# Antibody Fv replacements against ubiquitin-like protein pmt3/smt3

Target, ubiquitin-like protein pmt3/smt3 from Euphorbia lathyris (possibly one domain of it): MESRTKDPDIQRLTIRVKTQDGNLRNYMINKHTLISKLLQNHCQRIDRDYRTVVFLINGERFDQKKTPAQLNLRNNAVIEAFVHMEGGGGINSSF

Starting Fv, numbered sequentially along each chain (H: heavy, L: light; target residues have no prefix): VH: QVQLQESGPGLVKPSQTLSLTCTVSAYSSKKVYLWNWIRQHPGKGLEWIGYILGGRLPYYNPSLKSRVTISRDTSKNQFSLKLSSVTAADTAVYYCARRKSMETFDSWGQGTTLTVSS VL: DIQMTQSPSSLSASVGDRVTITCRASQNVSNSLAWYQQKPGKVPKPLIYSASNLQSGVPSRFSGSGSGTDFTLTISSLQPEDVATYFCHQNFVWPHTFGAGTKLELK

A model of the two together, with the target as the first chain:
Amino acid sequence: MESRTKDPDIQRLTIRVKTQDGNLRNYMINKHTLISKLLQNHCQRIDRDYRTVVFLINGERFDQKKTPAQLNLRNNAVIEAFVHMEGGGGINSSF
Amino acid sequence: QVQLQESGPGLVKPSQTLSLTCTVSAYSSKKVYLWNWIRQHPGKGLEWIGYILGGRLPYYNPSLKSRVTISRDTSKNQFSLKLSSVTAADTAVYYCARRKSMETFDSWGQGTTLTVSS
Amino acid sequence: DIQMTQSPSSLSASVGDRVTITCRASQNVSNSLAWYQQKPGKVPKPLIYSASNLQSGVPSRFSGSGSGTDFTLTISSLQPEDVATYFCHQNFVWPHTFGAGTKLELK
């Protein structure tokens, strides 16, 4: 593997995922990797079904089949995750 | 500019169910909003009651969960609050409010006073 | 539930004074704190989000600081139109909660 000491993470950025219950997780991702990969990994880590979680950027739905570069995300961008809360109403991403 | 307006009875007897409706006008956005109910007790701060996300996903303050129902009628641009088994402790000004994501309540109705009196 | 304790509960100040209002959370809320202004007979309006970010249209004399459990709203030079009750609101730990408010009056 060639040395990358002068250019190790120029293609990577930190994405922060914040849930309504106060959970905040940071992820390093290549800006050309599909954001859905990060979101699915996040759901796996919090033991939730990816299909049941609503993800927003600045209050908007976004195309999760795009990369951070295609979404024009900057370092430390925040993705908001709304998960099902026990004792509350159900979560369904579309009705 | 979005506008919210509460409507409801003003006076309710103990043990009855309060029913309030918030009418939303001038709304056009692809943003996903949380449609909230918040109340303000006399001489006290604000208490969040609950919201509805995505038109059908309600979330409630655990302290009120057993008595609260929030629903939305998208065909009428309305969302509603029902609070059962009211007591004098439920006397407050009730606001509907729009929240953009997890940040702030950027639009509020004018509030409607509910008095619970025997 | 996280309790939000505001200090002072009321204060009087003169036009031009520097005013400081504090808010303390019973648990760490990171920087997920907002400040609202409620003028008499009016609905609350947002001033500050994420502890220190000024809401659009809010005069620059308002600023917010703090993180974790201790937060401050500052008015650098009080104006007559700033007479209001100020509330903090944490949106980090569910359920999200408000402070009881600080009533600000002119001397």
């Amino acid at each position: 593997m060639e040395s990358r000491t002068k250019d190790p993470d120029i293609q990577r950025l930190t994405i922060r995922v914040k849930t309504q219950d106060g959970n905040l997780r940071n992820y390093m991702i290549n800006k050309h990797t599909l954001i859905s990969k990060l979101l699915q990994n996040h759901c796996q880590r919090i033991d939730r079904d990816y299909r049941t979680v609503v993800f927003l950027i600045n209050g908007e739905r976004f195309d999760q089949k795009k990369t951070p570069a295609q979404l024009n995300l900057r370092n430390n961008a925040v993705i908001e995750a709304f998960v099902h809360m026990e004792g509350g109403g159900g979560i369904n991403s579309s009705f | 500019q979005v506008q919210l307006q509460e409507s409801g009875p003003g006076l309710v007897k103990p043990s009855q169910t309060l029913s309030l409706t918030c009418t939303v006008s001038a709304y056009s956005s692809k943003k996903v909003y949380l449609w909230n109910w918040i109340r303000q007790h006399p001489g006290k701060g604000l208490e969040w009651i609950g919201y509805i996300l995505g038109g059908r996903l309600p979330y409630y303050n655990p302290s009120l969960k057993s008595r609260v129902t929030i629903s939305r009628d998208t065909s009428k641009n309305q969302f509603s609050l029902k609070l059962s088994s009211v007591t004098a402790a439920d006397t407050a000004v009730y606001y509907c409010a729009r929240r953009k994501s997890m940040e702030t309540f950027d639009s509020w109705g004018q509030g409607t006073t509910l008095t619970v009196s025997s | 539930d996280i309790q939000m304790t505001q200090s002072p509960s009321s204060l009087s100040a003169s036009v031009g004074d520097r005013v400081t209002i504090t808010c303390r959370a019973s648990q760490n809320v990171s920087n997920s704190l907002a400040w609202y202004q409620q003028k008499p007979g009016k609905v609350p309006k947002p001033l500050i989000y994420s502890a220190s970010n000024l809401q659009s249209g809010v005069p620059s004399r308002f600023s917010g600081s703090g993180s974790g459990t201790d937060f401050t709203l500052t008015i650098s030079s009080l104006q007559p139109e700033d007479v209001a009750t100020y509330f903090c609101h944490q949106n980090f730990v569910w359920p999200h909660t408000f402070g009881a408010g600080t009533k600000l009056e002119l001397k």

All structures and outcomes here were computed, and none was checked by experiment.

## Round 1

With H:Leu57Gln, H:Met102Tyr and L:Trp94Asn, predicted affinity was essentially unchanged, so the starting design remained the parent. In CDR-H3, H:Tyr102 kept methionine's packing partners and hydrogen-bonded to the backbone of Lys18, Gln20 and Ala81. In CDR-H2, H:Gln57 traded Phe95 for His84. In CDR-L3, the smaller L:Asn94 gained a backbone hydrogen bond with Gln20 but lost Asp21 and Met85. Gains and losses may have cancelled.

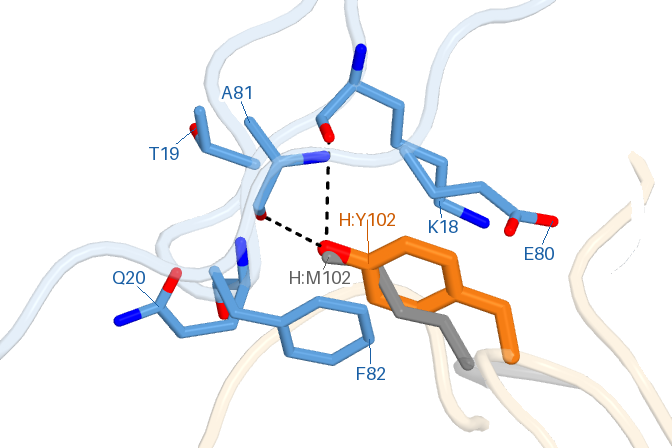
H:Met102Tyr with Lys18, Gln20, Glu80 and Phe82, showing the old side chain in gray, the new in orange and the target in blue. Dashes in these pictures mark polar contacts in a single prediction; the text counts only contacts that most of the models share.

## Round 2

H:Lys31Tyr and H:Leu57Ile gave a much higher predicted affinity and became the new parent. The pose shifted. In CDR-H1, H:Tyr31 lay against Gly59 and Glu60, while neighbouring H:Lys30 took over the salt bridge to Glu60. H:Ile57 left Phe95 for Val54 and His84. Branched isoleucine plausibly suited the hydrophobic strand surface at Val54, though neither replacement was tested alone.

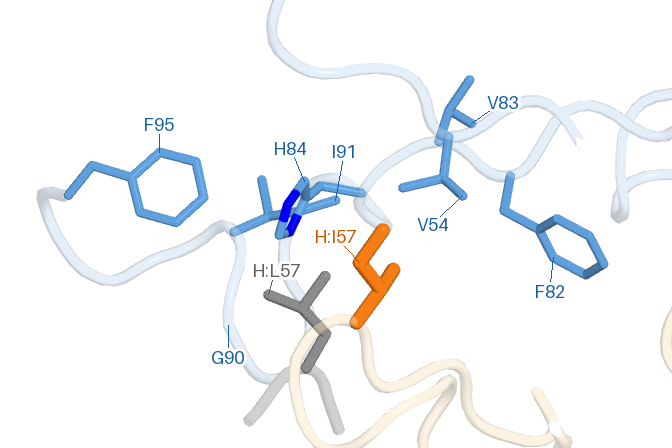
H:Leu57Ile with Val54, Phe82, His84 and Phe95.

## Round 3

Predicted affinity was much lower with H:Lys30Ile and H:Tyr60Val, which were dropped. No reliable pose emerged. In the parent, H:Lys30 paired with Glu60, and H:Tyr60 rested on Met85 and Gly89. Isoleucine cannot form a salt bridge and valine lacks tyrosine's reach, so either could have been responsible.

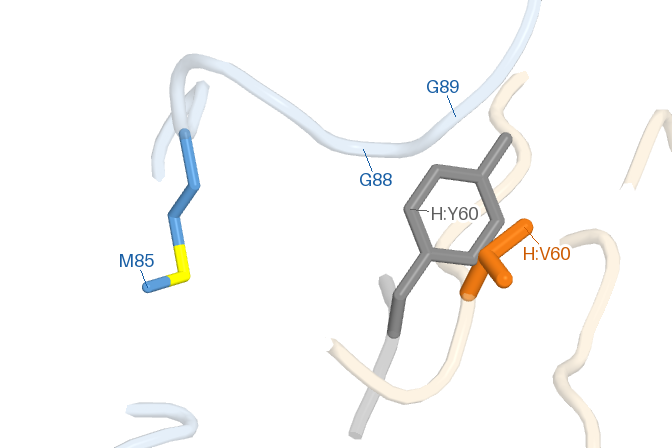
H:Tyr60Val with Met85, Gly88 and Gly89.

## Round 4

H:Val32Ile, H:Arg56Pro and L:Trp94Tyr lowered predicted affinity, and the parent stayed. In a shifted pose, H:Ile32 kept valine's contacts with Leu56, Gly59 and Arg61 and added Ile91, while H:Pro56 pressed more closely on His84. However, L:Tyr94 only grazed Gln20, without tryptophan's hydrogen bonds or Asp21 packing. H:Tyr31 also left Gly59, and H:Met102 left Lys18. The rearrangement may have cost more than it added.

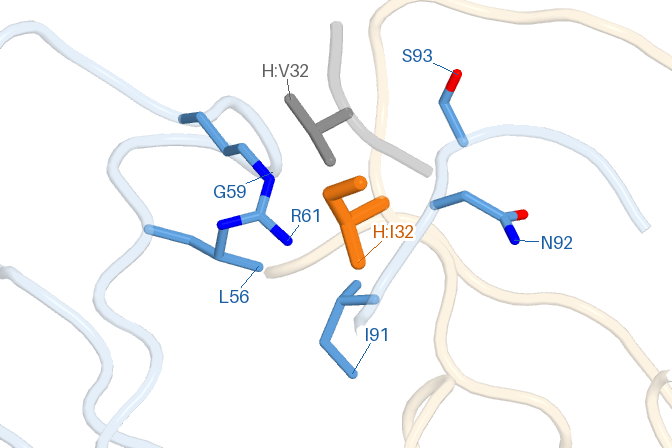
H:Val32Ile with Leu56, Gly59, Arg61 and Ile91.

## Round 5

The pair H:Tyr51Val and H:Ser101Leu had a far lower predicted affinity and was discarded. The model could not place this variant confidently. H:Tyr51 had packed on Phe82, and H:Ser101 had hydrogen-bonded to Glu80. Losing the aromatic contact, or setting a hydrophobic side chain beside a carboxylate, could explain the result.

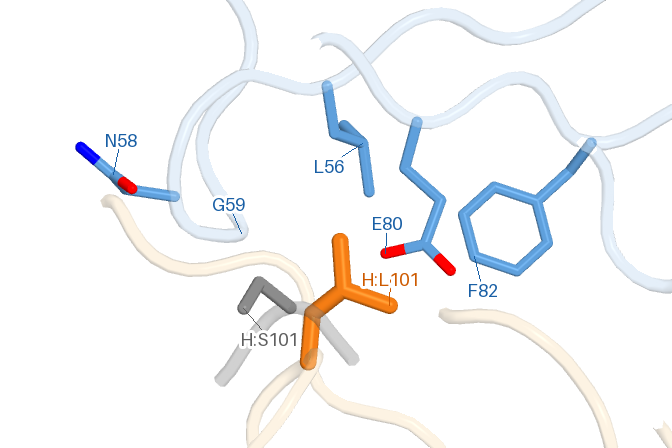
H:Ser101Leu with Asn58, Glu80 and Phe82.

## Round 6

For H:Tyr31Leu, H:Ser101Asp and L:Val93Leu, predicted affinity was much lower, and none was kept. The binding pose was uncertain. Leucine removed the ring that had covered Gly59 and Glu60, while L:Val93 had only brushed Asp21 and Gly22. Aspartate might repel Glu80; like leucine in round 5, it lacked serine's hydrogen-bond donor.

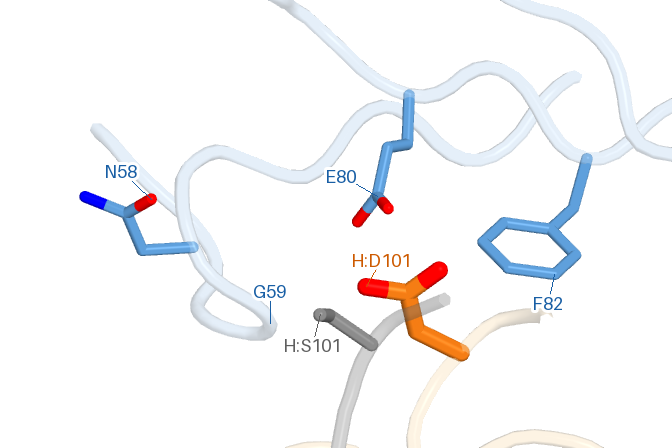
H:Ser101Asp with Asn58, Glu80 and Phe82.

## Round 7

H:Leu53Phe with L:Phe92Trp yielded lower predicted affinity, leaving the parent in place. H:Phe53 retained Val54 and Phe82, and L:Trp92 packed against Lys18 and Leu24, where phenylalanine had only skimmed Lys18 and Gly22. But the pose moved: H:Ile57 lost Val54, and L:Trp94 lost a hydrogen bond to the Gln20 backbone. The bulkier rings may have displaced their neighbours.

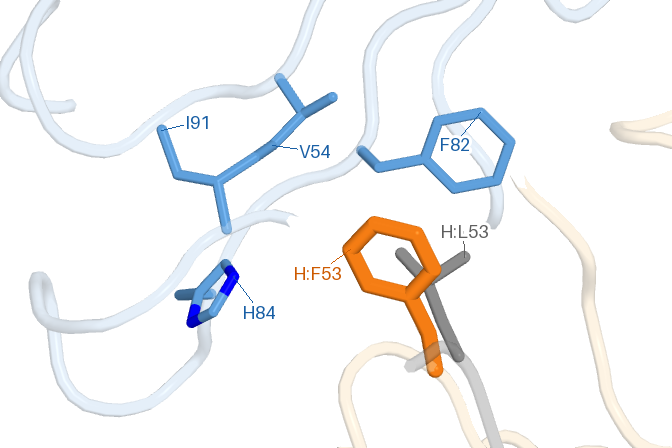
H:Leu53Phe with Val54, Phe82 and His84, the old binder overlaid on the new pose.

## Round 8

Predicted affinity was higher with H:Glu103Arg, L:Ser30Tyr and L:Trp94Tyr, and all were carried forward. Neither H:Arg103 nor L:Tyr30, in CDR-L1, made steady target contact. Unlike in round 4, L:Tyr94 held the backbone-to-backbone hydrogen bond and packing with Gln20, though it lost Asp21. L:Phe92 settled against Lys18 and Gly22 and hydrogen-bonded to Lys18 through its backbone, while H:Met102 left Lys18. Removing the glutamate, which lay near Glu80 in the starting design, may also have eased repulsion.

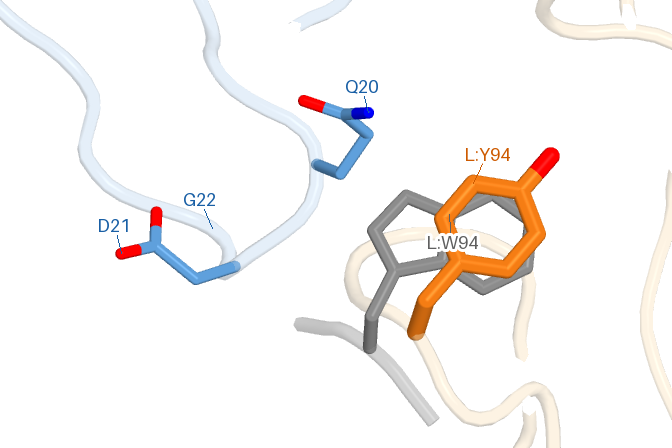
L:Trp94Tyr with Gln20, Asp21 and Gly22.

## Round 9

H:Arg56Ala and H:Tyr59Ser resulted in lower predicted affinity and were set aside. Alanine removed a like-charge approach to Arg61 and just reached His84. H:Ser59, however, lost tyrosine's packing on Gln20 and Met85. H:Tyr60 and framework H:Lys65 also left Met85, and H:Tyr51 lost its hydrogen bond to Gln20. These losses probably outweighed any electrostatic relief.

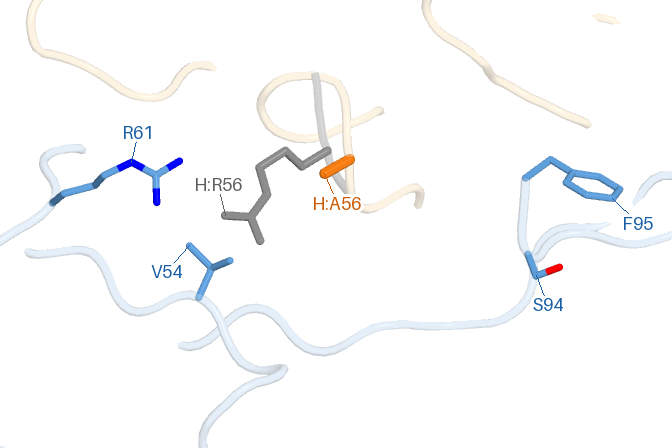
H:Arg56Ala with Val54, Arg61 and Phe95.

## Round 10

Together, H:Leu53Ile, L:Val93Ser and L:Tyr94His left predicted affinity lower, so the parent was retained. H:Ile53 kept Phe82 but lost Val54. L:Ser93 exchanged packing on Asp21 and Gly22 for a hydrogen bond to the Asp21 backbone, and L:His94 preserved the Gln20 contacts. H:Tyr59 moved from Met85 to Phe82 and Val83, and H:Tyr51 lost its Gln20 bond. With round 7, this suggested that leucine's shape suited heavy-chain position 53.

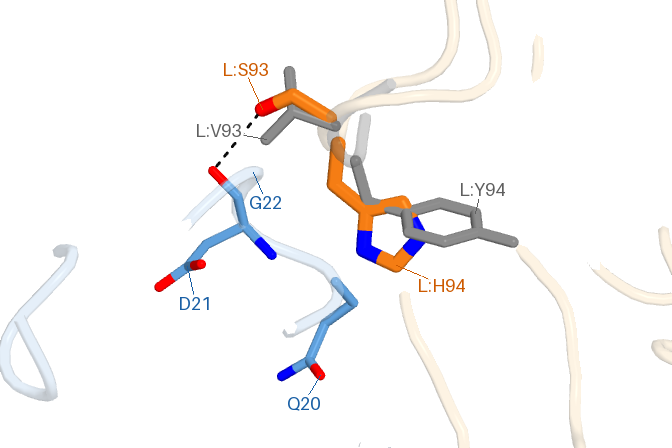
L:Val93Ser and L:Tyr94His with Gln20, Asp21 and Gly22.

## Round 11

Predicted affinity came out far lower for H:Val32Met, H:Tyr51Arg and H:Pro58Glu, and none was adopted. H:Met32 reproduced valine's contacts, and H:Glu58 remained as peripheral to His84 and Met85 as proline. The clearest loss was at H:Arg51, which neither hydrogen-bonded to Gln20 nor packed well on Phe82. Tyrosine's hydroxyl and ring could serve both, making its removal a plausible cause.

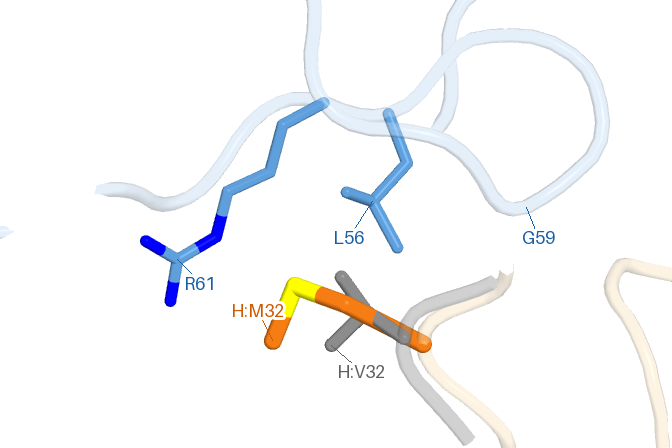
H:Val32Met with Leu56, Gly59 and Arg61.

## Round 12

H:Leu34Thr and L:Val93Ala produced a higher predicted affinity, and this variant became the parent. Both smaller side chains touched the target only lightly: H:Thr34 drew back from Phe82, and L:Ala93 from Asp21 and Gly22. H:Met102 also lost its packing on Glu80. The contacts did not explain the gain.

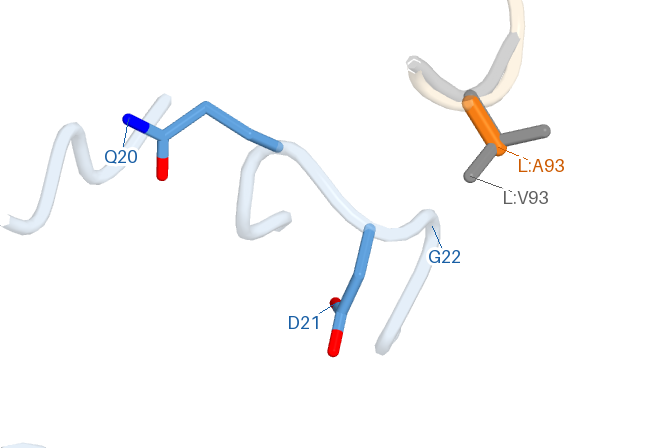
L:Val93Ala with Gln20, Asp21 and Gly22.

## Round 13

H:Pro58Thr and H:Met102Ser left predicted affinity about level and were not carried forward. Where proline had made only glancing contact, H:Thr58 packed on His84 and hydrogen-bonded to it and to the Met85 backbone. H:Ser102 lost methionine's contact with Val78, and H:Tyr51 came off Phe82. New polar bonds may have merely offset lost hydrophobic packing.

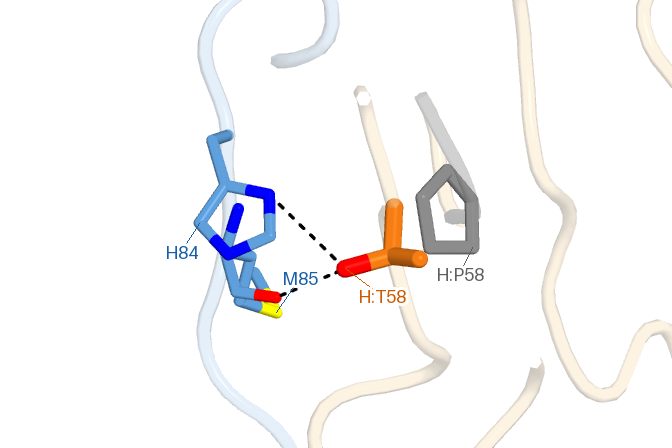
H:Pro58Thr with His84 and Met85.

## Round 14

With H:Val32Ile and L:Phe92Leu, predicted affinity was much lower, and the parent stood. H:Ile32 made the same contacts as valine. L:Leu92 kept the backbone hydrogen bond to Lys18 but no longer packed on Lys18 or Gly22, and H:Tyr60 lost Met85. A flat ring may cover that surface better, although isoleucine, also present in round 4, could have contributed.

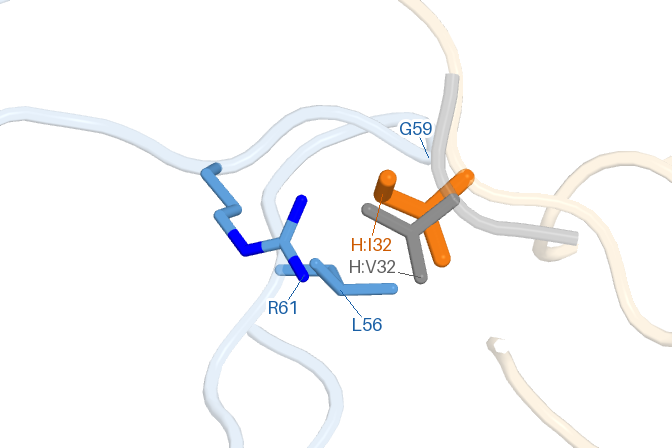
H:Val32Ile with Leu56, Gly59 and Arg61.

## Round 15

H:Tyr59Glu and H:Met102Ser brought a far lower predicted affinity and were not kept. H:Glu59 hydrogen-bonded to Gln20 but gave up tyrosine's packing on Gln20 and Met85. H:Ser102 swapped Val78 for a backbone hydrogen bond to Glu80. H:Tyr51 lost its Gln20 bond, and H:Ile57 lost Phe82. Because H:Met102Ser was tolerated in round 13, albeit with a different partner, losing the tyrosine was the likelier cause.

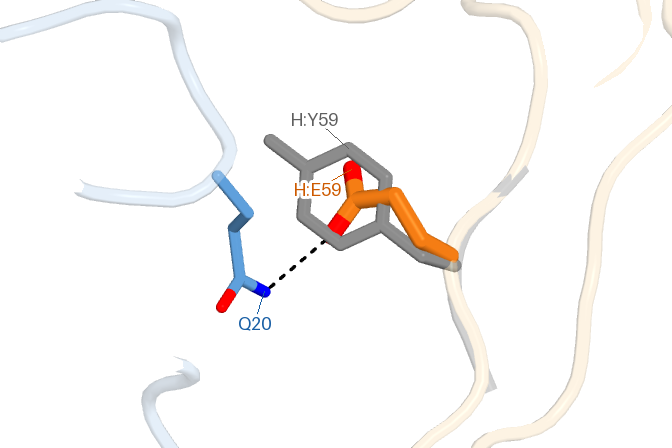
H:Tyr59Glu with Gln20, the old binder overlaid on the new pose.

## Final design

The round 12 design was best overall, with a confidently modelled interface and much higher predicted affinity than the start. It carried H:Lys31Tyr, H:Leu34Thr, H:Leu57Ile, H:Glu103Arg, L:Ser30Tyr, L:Val93Ala and L:Trp94Tyr.

Final sequences: VH: QVQLQESGPGLVKPSQTLSLTCTVSAYSSKYVYTWNWIRQHPGKGLEWIGYILGGRIPYYNPSLKSRVTISRDTSKNQFSLKLSSVTAADTAVYYCARRKSMRTFDSWGQGTTLTVSS VL: DIQMTQSPSSLSASVGDRVTITCRASQNVYNSLAWYQQKPGKVPKPLIYSASNLQSGVPSRFSGSGSGTDFTLTISSLQPEDVATYFCHQNFAYPHTFGAGTKLELK

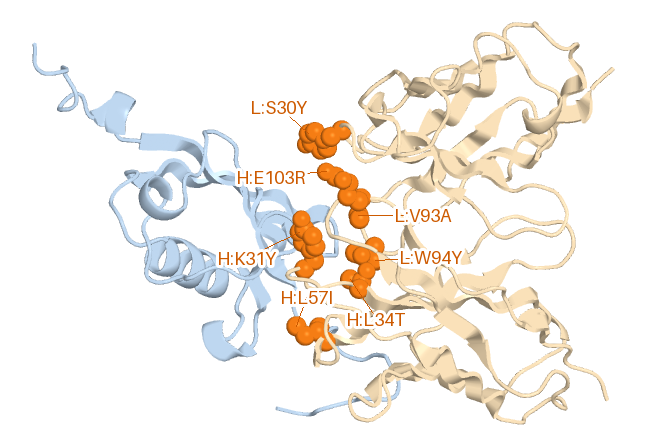
The final complex, with the target pale blue, the binder pale orange and side chains differing from the start as orange spheres.

## What the target wanted

Because replacements were made in groups, preferences at single positions remained inferences. The predictions favored medium-sized aliphatic side chains over the hydrophobic strands: H:Leu53 and H:Ile57 on Val54 and Phe82, and H:Val32 on Leu56. They favored aromatic rings around that patch: H:Tyr51 between Phe82 and Gln20, H:Tyr59 and H:Tyr60 on Met85, H:Tyr31 on Gly59 and Glu60, and L:Phe92 on Lys18 and Gly22.

The favored polar anchors were positively charged H:Lys30 at Glu60, the small donor H:Ser101 at Glu80, and the backbone of L:Tyr94 at Gln20. Smaller side chains were acceptable at H:Thr34 and L:Ala93, and H:Met102 appeared replaceable in some combinations.

The predictions argued against removing the heavy-chain tyrosines, enlarging H:Val32, reshaping H:Leu53 or L:Phe92, and placing an acidic or bulky hydrophobic residue where H:Ser101 met Glu80. Added contacts did not raise predicted affinity when established packing was lost with them.